Interviewer: The target is a STAS domain-containing protein from Bacillaceae.

Target sequence: MGKLYDITLQDEKDTVYVKVSGFIKEEDAKVYLSEFQTMVNTINPSSYKLIVDAREQEPVEKKVMGDIIAVLNLYLRAKFKKLVIVNPNSEILKKQVENCVKEVNFKGTFVGSLEEAYNL

Starting minibinder: NEEEGVLRIFKVFVEAVQRLKRKVKKAAKAGNKKAARRYRKKLRKVKRGFAAFLRQNGPTLRRALRKASQ

Predicted starting complex, target first:
């Protein structure tokens, strides 16, 4: 069973890199929210770019949408220098994320590749 | 807005703690020591993140909670 998410602090690139893969359930989202907040408290986020790589993430159940909204709010509140999301390959998840983005009025930058994310 | 976003995060943390406490209790009652131990570990992680969130967002959260109680 593959890992659903991984949070990596890349100090040499002033980047927090998050990779999300597979089907995130409610419990996963809630534990992730906590692990992300804990990590953010160990750094000064205004000195870091956040890259959330959602390319391998799969669609979520409707009951998880509120958790996604909370996660997007947490990303915004951390005040990263730059906030970049690499678009899901899944068209269904991409639509789900777009709906959450509208509800949050999320101001992150969406890109089509990891290369673009690092070049911002 | 900022206060609404903080409230959404707060509610998810509260739900996470409550959900994991119920899972620990259910696993323990069923004699499933491995599952109970796994859920306790997750609960500790969630409580740690929740404490971190509260430290960083205290003033905003207090304002939001006061408004919600009016």
């Amino acid at each position: 069973m593959g890992k659903l998410y991984d949070i990596t602090l890349q100090d040499e690139k002033d980047t927090v890199y998050v990779k999300v893969s597979g089907f995130i359930k409610e419990e996963d989202a809630k534990v992730y929210l906590s692990e992300f907040q804990t990590m953010v408290n160990t750094i000064n986020p205004s000195s870091y770019k956040l890259i959330v790589d959602a390319r391998e993430q799969e669609p979520v159940e409707k009951k998880v949408m509120g958790d996604i909204i909370a996660v997007l709010n947490l990303y915004l509140r951390a005040k990263f220098k730059k906030l970049v999301i690499v678009n899901p390959n899944s068209e269904i998840l991409k639509k789900q994320v777009e709906n959450c983005v509208k509800e949050v009025n999320f101001k992150g930058t969406f890109v089509g590749s990891l290369e673009e994310a690092y070049n911002l | 807005n900022e206060e609404e976003g903080v409230l959404r995060i707060f509610k998810v943390f509260v739900e996470a703690v409550q959900r994991l406490k119920r899972k620990v209790k259910k696993a323990a009652k069923a004699g499933n020591k491995k599952a109970a131990r796994r859920y306790r570990k997750k609960l500790r992680k969630v409580k740690r993140g929740f404490a971190a969130f509260l430290r960083q967002n205290g003033p905003t959260l207090r304002r939001a909670l006061r408004k919600a109680s009016q």

Designer: All structures and binding effects discussed here are computed predictions, not measurements.

Interviewer: What does the binder's Gln56 to Asn do?

Designer: It is predicted to boost binding greatly, and the variant becomes the template. On the binder's second helix, Gln56 hydrogen-bonds to the target's Gln37, while Asn56 bonds to the target's Asn41. The amide is the same but one carbon closer to the backbone, which probably suits the new partner and leaves less flexibility to lose on binding.

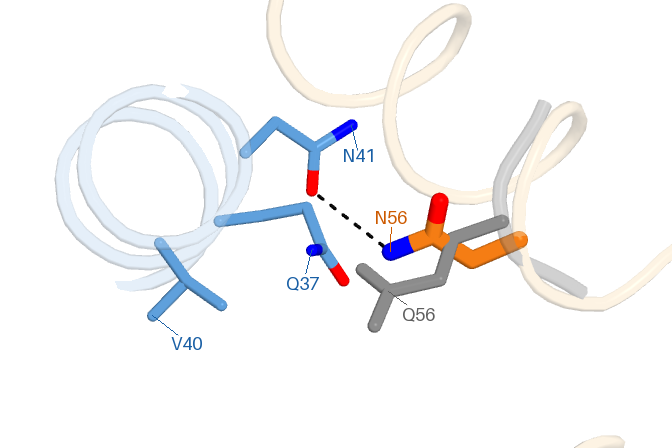
Gln56 to Asn beside the target's Gln37 and Asn41, with the old side chain gray, the new one orange and target residues blue. Throughout, dashed lines are the polar contacts of just the one model drawn; the text counts only contacts that most of the models share.

Interviewer: How about Glu2 to Pro, Lys42 to Glu and Arg48 to Phe?

Designer: The variant underperforms in silico, so the template stays. Its pose changes, and the new residues find no stable partners. Glu2 loses its salt bridge to the target's Arg77, Lys42 its bridge to the target's Glu27, and Arg48 its packing against the target's Thr38. An acid facing Glu27 could be repelled, but that effect isn't isolated.

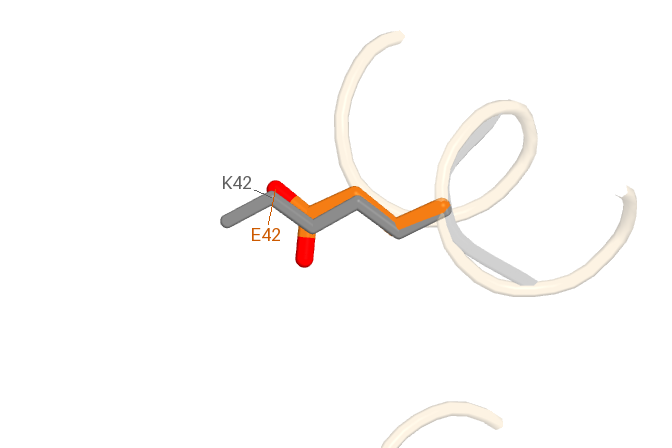
Lys42 to Glu, with the old binder laid onto the new pose and no target residue near enough to draw.

Interviewer: And Ala52 to Tyr with Phe53 to Gln?

Designer: That pair is computed to be highly unfavorable and is dropped. In the template's second helix, Ala52 touches the target's Asn41 and Phe53 lies against its Gln37. The variant can't be placed reliably, so I can only suggest that tyrosine crowds the interface or that glutamine poorly replaces a nonpolar ring.

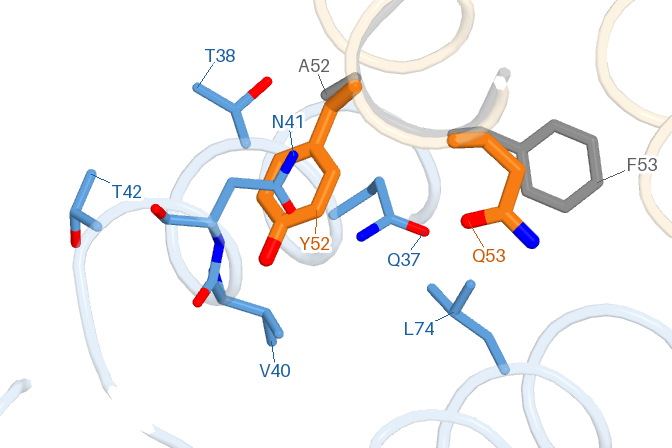
Ala52 to Tyr and Phe53 to Gln, laid onto the earlier pose near the target's Gln37, Thr38 and Asn41.

Interviewer: What follows from Arg19 to Ile, Tyr39 to Phe and Lys45 to Met?

Designer: They are predicted to diminish binding sharply and aren't kept. On the first helix, Ile19 packs against the target's Glu27, Lys30 and Val31, giving up arginine's salt bridge to Glu26. On the second, Met45 forfeits lysine's bridge to the target's Glu35, and Phe39 loses tyrosine's faint touch on Glu27. The binder's Arg48 also leaves the target's Thr38. The new packing apparently can't cover these losses.

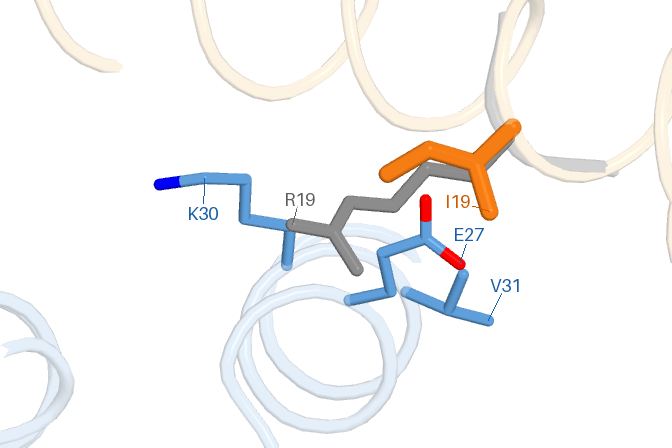
Arg19 to Ile by the target's Glu27, Lys30 and Val31, with the old binder laid onto the new pose.

Interviewer: Take Phe13 to Arg, Glu15 to Gln and Phe53 to Tyr.

Designer: This variant is far less likely to bind, by the model, and is set aside without a dependable pose. The template's Phe13 rests on the target's Leu33 and Ser34, where a buried charge could be costly. Gln15 can't keep glutamate's salt bridge to the target's Lys30, and Tyr53 adds a hydroxyl to the ring that meets the target's Gln37. Any of these might contribute.

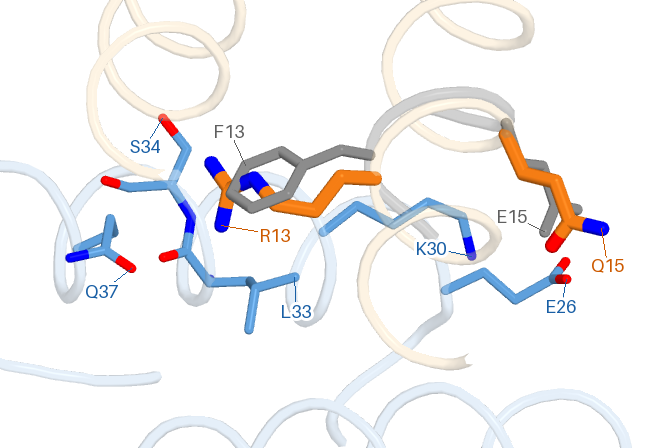
Phe13 to Arg and Glu15 to Gln, laid onto the earlier pose near the target's Lys30, Leu33 and Ser34.

Interviewer: What about Val12 to Gln alone?

Designer: It underperforms badly in silico and is discarded. Val12, on the first helix, nestles among the target's Lys30, Leu33 and Ala70. No trustworthy pose emerges with glutamine, which suggests a longer, polar side chain fits this spot poorly.

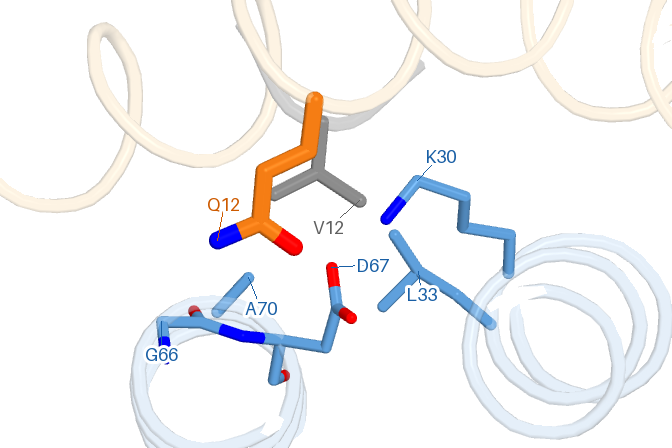
Val12 to Gln, laid onto the earlier pose among the target's Lys30, Leu33 and Ala70.

Interviewer: How do Arg48 to Lys and Ala52 to Leu fare?

Designer: They are computed to be favorable, and both enter the template. Lys48 packs against the target's Thr38, as arginine does. Leu52 no longer shows alanine's backbone hydrogen bond with the target's Asn41, but it covers both Asn41 and Thr38. That wider packing is a plausible source of the gain, though neither mutation is tested alone.

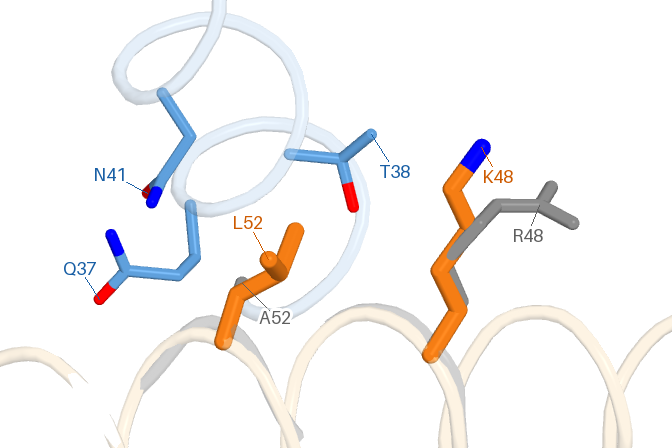
Ala52 to Leu and Arg48 to Lys beside the target's Thr38 and Asn41.

Interviewer: Then Lys48 to Ala with Asn56 to Gln?

Designer: Binding is predicted to diminish, so we keep Lys48 and Asn56. Alanine doesn't reach the target's Thr38, and Gln56 switches back from the target's Asn41 to Gln37. The binder's Leu20 and Tyr39 gain packing on the target's Glu27, apparently too little to compensate. This agrees with the first step's preference for asparagine.

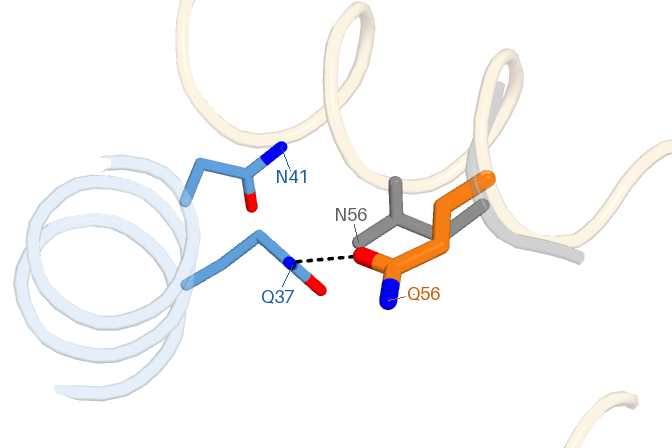
Asn56 to Gln beside the target's Gln37 and Asn41.

Interviewer: What happens with Glu15 to Asp, Lys42 to Leu and Gly49 to Ala?

Designer: The model makes this variant much less likely to bind, and it is dropped. Its placement is uncertain, so I reason from the template. Aspartate may be too short for the target's Lys30, and leucine can't form a salt bridge with its Glu27. Gly49 makes a backbone hydrogen bond with the target's Ser34, where even a methyl group might intrude.

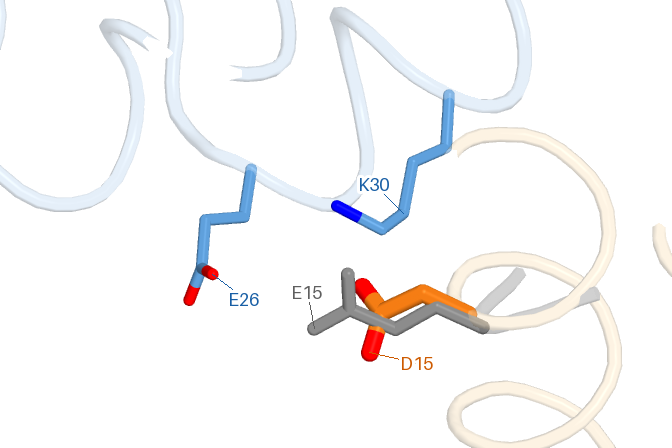
Glu15 to Asp, laid onto the earlier pose near the target's Glu26 and Lys30.

Interviewer: And Arg8 to Glu with Gly49 to Glu?

Designer: The pair is computed to be strongly unfavorable, leaving the template as it is. Arg8, on the first helix, packs on the target's Ile69 and forms a salt bridge with its Glu103, which an acid can't do. The binder relocates, putting Glu8 against the target's Glu61 and Glu49 by its Ser90, Glu91 and Ile92. New hydrogen bonds form there, but Glu49 also nears the like charge of the target's Glu58.

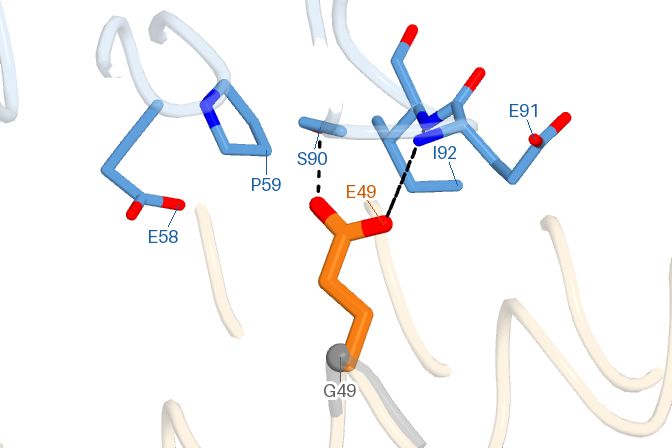
Gly49 to Glu by the target's Glu58, Ser90, Glu91 and Ile92, with the old binder laid onto the new pose.

Interviewer: What does Phe13 to His do by itself?

Designer: It is predicted to diminish binding greatly, so Phe13 stays. The pose changes, and position 13 leaves the target's Leu33 and Ser34 for its Leu9 and Thr42. Histidine is aromatic but smaller and more polar, so I infer that the original patch needs a hydrophobic ring. That fits the arginine variant too.

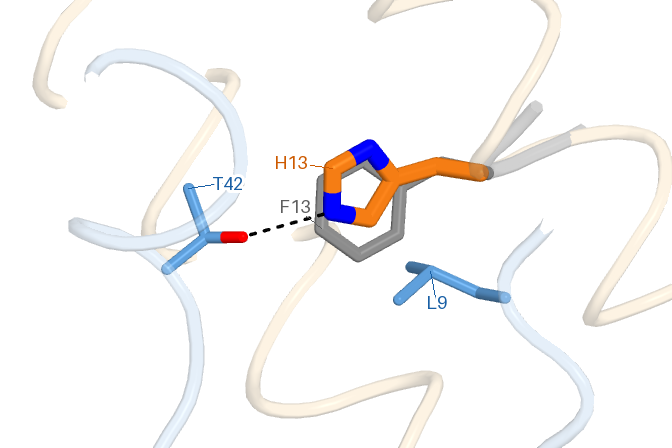
Phe13 to His by the target's Leu9 and Thr42, with the old binder laid onto the new pose.

Interviewer: Consider Lys23 to Glu, Gly49 to Asn and Phe53 to Trp.

Designer: In silico, they underperform by a wide margin and aren't adopted. Position 23, on the first helix, loses its salt bridge to the target's Glu27. In an altered pose, Asn49 and Trp53 lie against the target's Thr42 instead of Ser34 and Gln37. Charge reversal, added bulk or both could displace the binder.

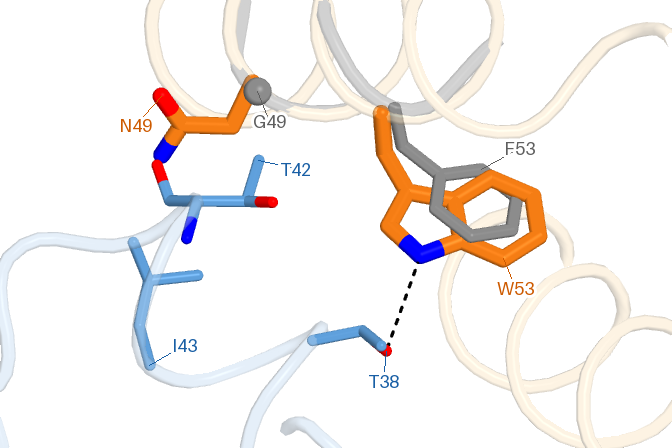
Gly49 to Asn and Phe53 to Trp by the target's Thr38 and Thr42, with the old binder laid onto the new pose.

Interviewer: How about Val6 to Ala, Asn56 to Ser and Asn57 to Gln?

Designer: That set is computed to be very unfavorable and is dropped. In the template, Val6 packs on the target's Arg77, while Asn56 and Asn57 hydrogen-bond to its Asn41 and Arg77, respectively. The pose shifts, and none of the replacements holds a lasting contact. Side-chain reach may matter at these positions.

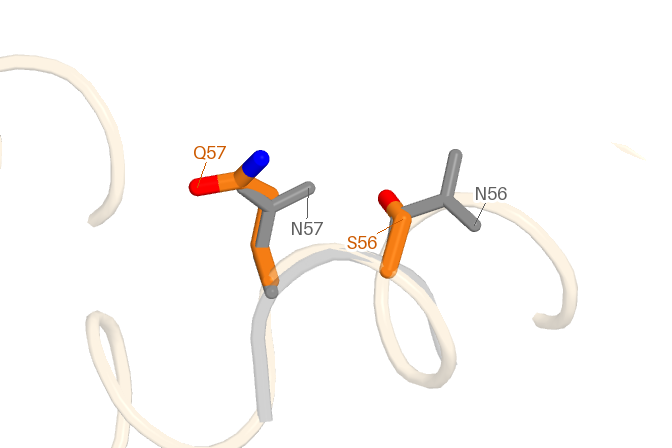
Asn56 to Ser and Asn57 to Gln, with the old binder laid onto the new pose and no target residue near enough to draw.

Interviewer: And Leu20 to Met with Thr60 to Asn?

Designer: By the model, binding is far less likely, so neither is kept. Leu20 only grazes the target's Glu27, and Thr60 its Arg77. In the changed pose, Met20 brushes the target's Thr42 and Asn60 has no regular partner. Such light contacts don't explain so large a loss.

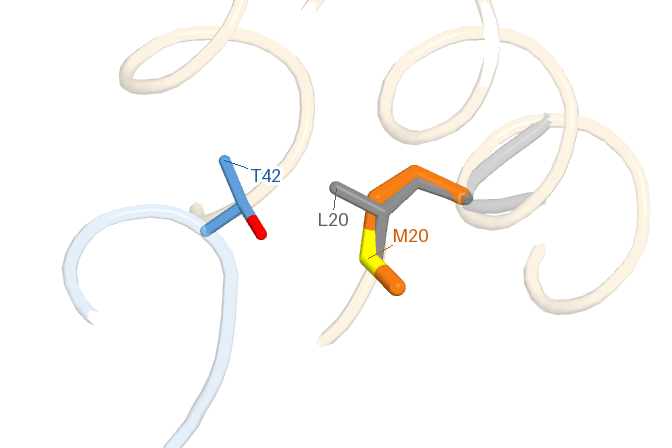
Leu20 to Met by the target's Thr42, with the old binder laid onto the new pose.

Interviewer: What about Val12 to Ile?

Designer: A steep drop in binding is predicted, and valine stays. Isoleucine is just as nonpolar and only one carbon larger, yet yields no reliable pose. Taken with the glutamine result, this suggests the space among the target's Lys30, Leu33 and Ala70 is tightly limited.

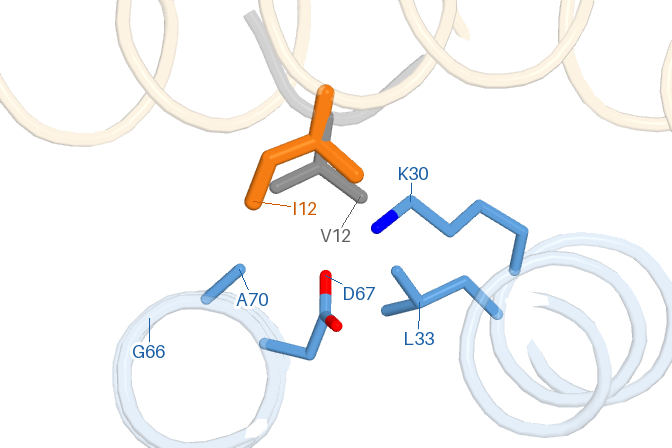
Val12 to Ile among the target's Lys30, Leu33 and Ala70.

Interviewer: What comes of Leu20 to Trp, Gly49 to Leu and Phe53 to Val?

Designer: They heavily underperform the template in silico and are discarded. The binder moves, with Trp20 hydrogen-bonding to the backbone of the target's Thr42. Leu49 loses the bond with the target's Ser34, and Val53 the packing on its Gln37. Every replacement of Gly49 so far accompanies a large loss, which hints at close approach there, though other mutations are always present.

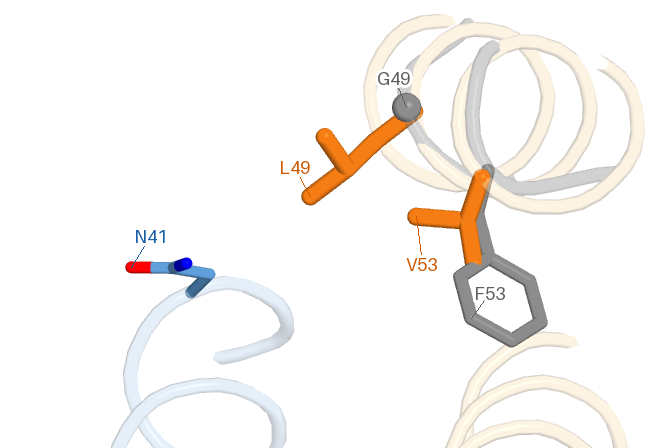
Gly49 to Leu and Phe53 to Val by the target's Asn41, with the old binder laid onto the new pose.

Interviewer: And Arg19 to Val with Lys45 to Arg?

Designer: The computed effect is strongly unfavorable, so the template holds. Arg45 keeps the salt bridge to the target's Glu35 but not lysine's backbone hydrogen bond with its Ser34. In a different pose, Val19 trades the target's Glu26 and Lys30 for Glu27 and Val31. Like isoleucine, valine branches near the backbone and may lack the reach this position needs.

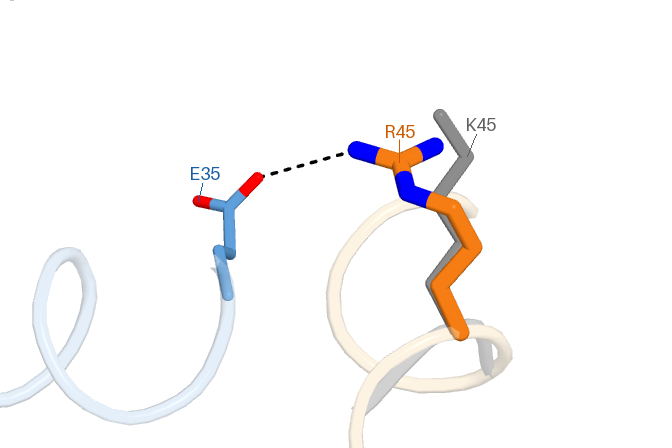
Lys45 to Arg by the target's Glu35, with the old binder laid onto the new pose.

Interviewer: How do Arg8 to Leu, Ile9 to Tyr and Glu15 to Arg do?

Designer: They are predicted to diminish binding severely and aren't carried forward. With no credible pose, the reasons are conjecture. Leu8 can't pair with the target's Glu103, and Arg15 would face the like charge of its Lys30. Tyrosine may overfill Ile9's seat among the target's Ala70, Asn73 and Leu74.

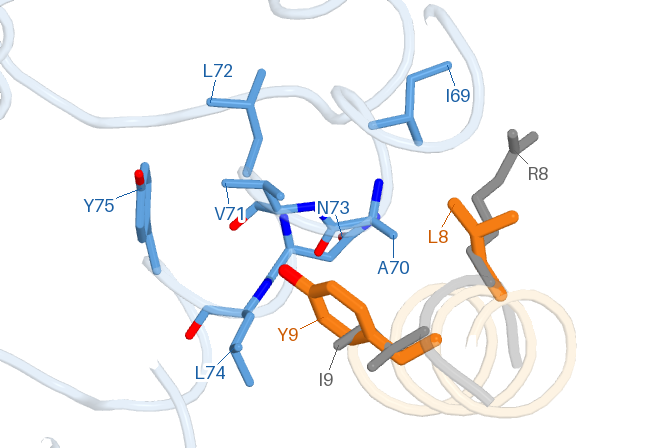
Ile9 to Tyr and Arg8 to Leu, laid onto the earlier pose near the target's Ile69, Ala70, Asn73 and Leu74.

Interviewer: What about Ala16 to Gly, Arg19 to Met and Asn57 to Asp?

Designer: This variant outperforms the template in silico and replaces it. Asp57 turns a hydrogen bond with the target's Arg77 into a salt bridge. Met19 gives up the bridge to the target's Glu26 but packs along Glu26, Glu27 and Lys30, perhaps helped by its long, unbranched chain. Gly16 has less contact with the target's Lys30 than alanine does, while the binder's Val12 and Leu20 gain packing on the target's Asp67 and Glu27, respectively. No single mutation can take the credit.

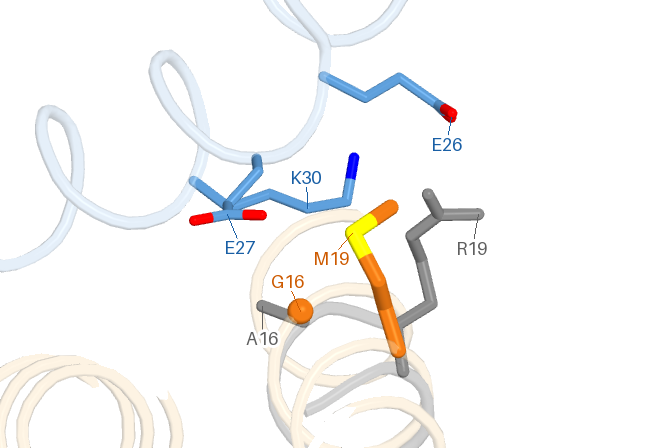
Arg19 to Met and Ala16 to Gly beside the target's Glu26, Glu27 and Lys30.

Interviewer: Which design is best overall?

Designer: That one, which carries Ala16 to Gly, Arg19 to Met, Arg48 to Lys, Ala52 to Leu, Gln56 to Asn and Asn57 to Asp. It far outperforms the start in silico, and its interface is predicted with confidence.

Final sequence: NEEEGVLRIFKVFVEGVQMLKRKVKKAAKAGNKKAARRYRKKLRKVKKGFALFLRNDGPTLRRALRKASQ

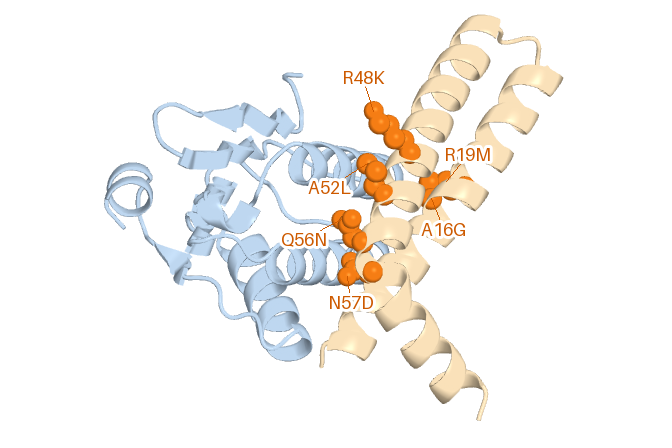
The whole final complex, with the target pale blue, the binder pale orange and side chains that differ from the start as orange spheres.

Interviewer: So what does this target want from a binder?

Designer: The predictions favor a closely fitted nonpolar core on the first helix, with Ile9, Val12 and Phe13 over the target's Leu33, Ala70 and Leu74. Single mutations make the clearest case for Val12 and Phe13, and for Asn56 bonding to the target's Asn41.

Combined mutations give more tentative support for Gly49 by the target's Ser34, Leu52 over its Thr38 and Asn41, Phe53 on its Gln37, and long side chains at 19 and 48. Around the core, the predictions favor complementary charges: the binder's Arg8 with the target's Glu103, Glu15 with Lys30, Lys23 and Lys42 with Glu27, Lys45 with Glu35, and both Glu2 and Asp57 with Arg77. They argue against reversing those charges, enlarging position 12, making position 13 polar or adding a side chain at 49.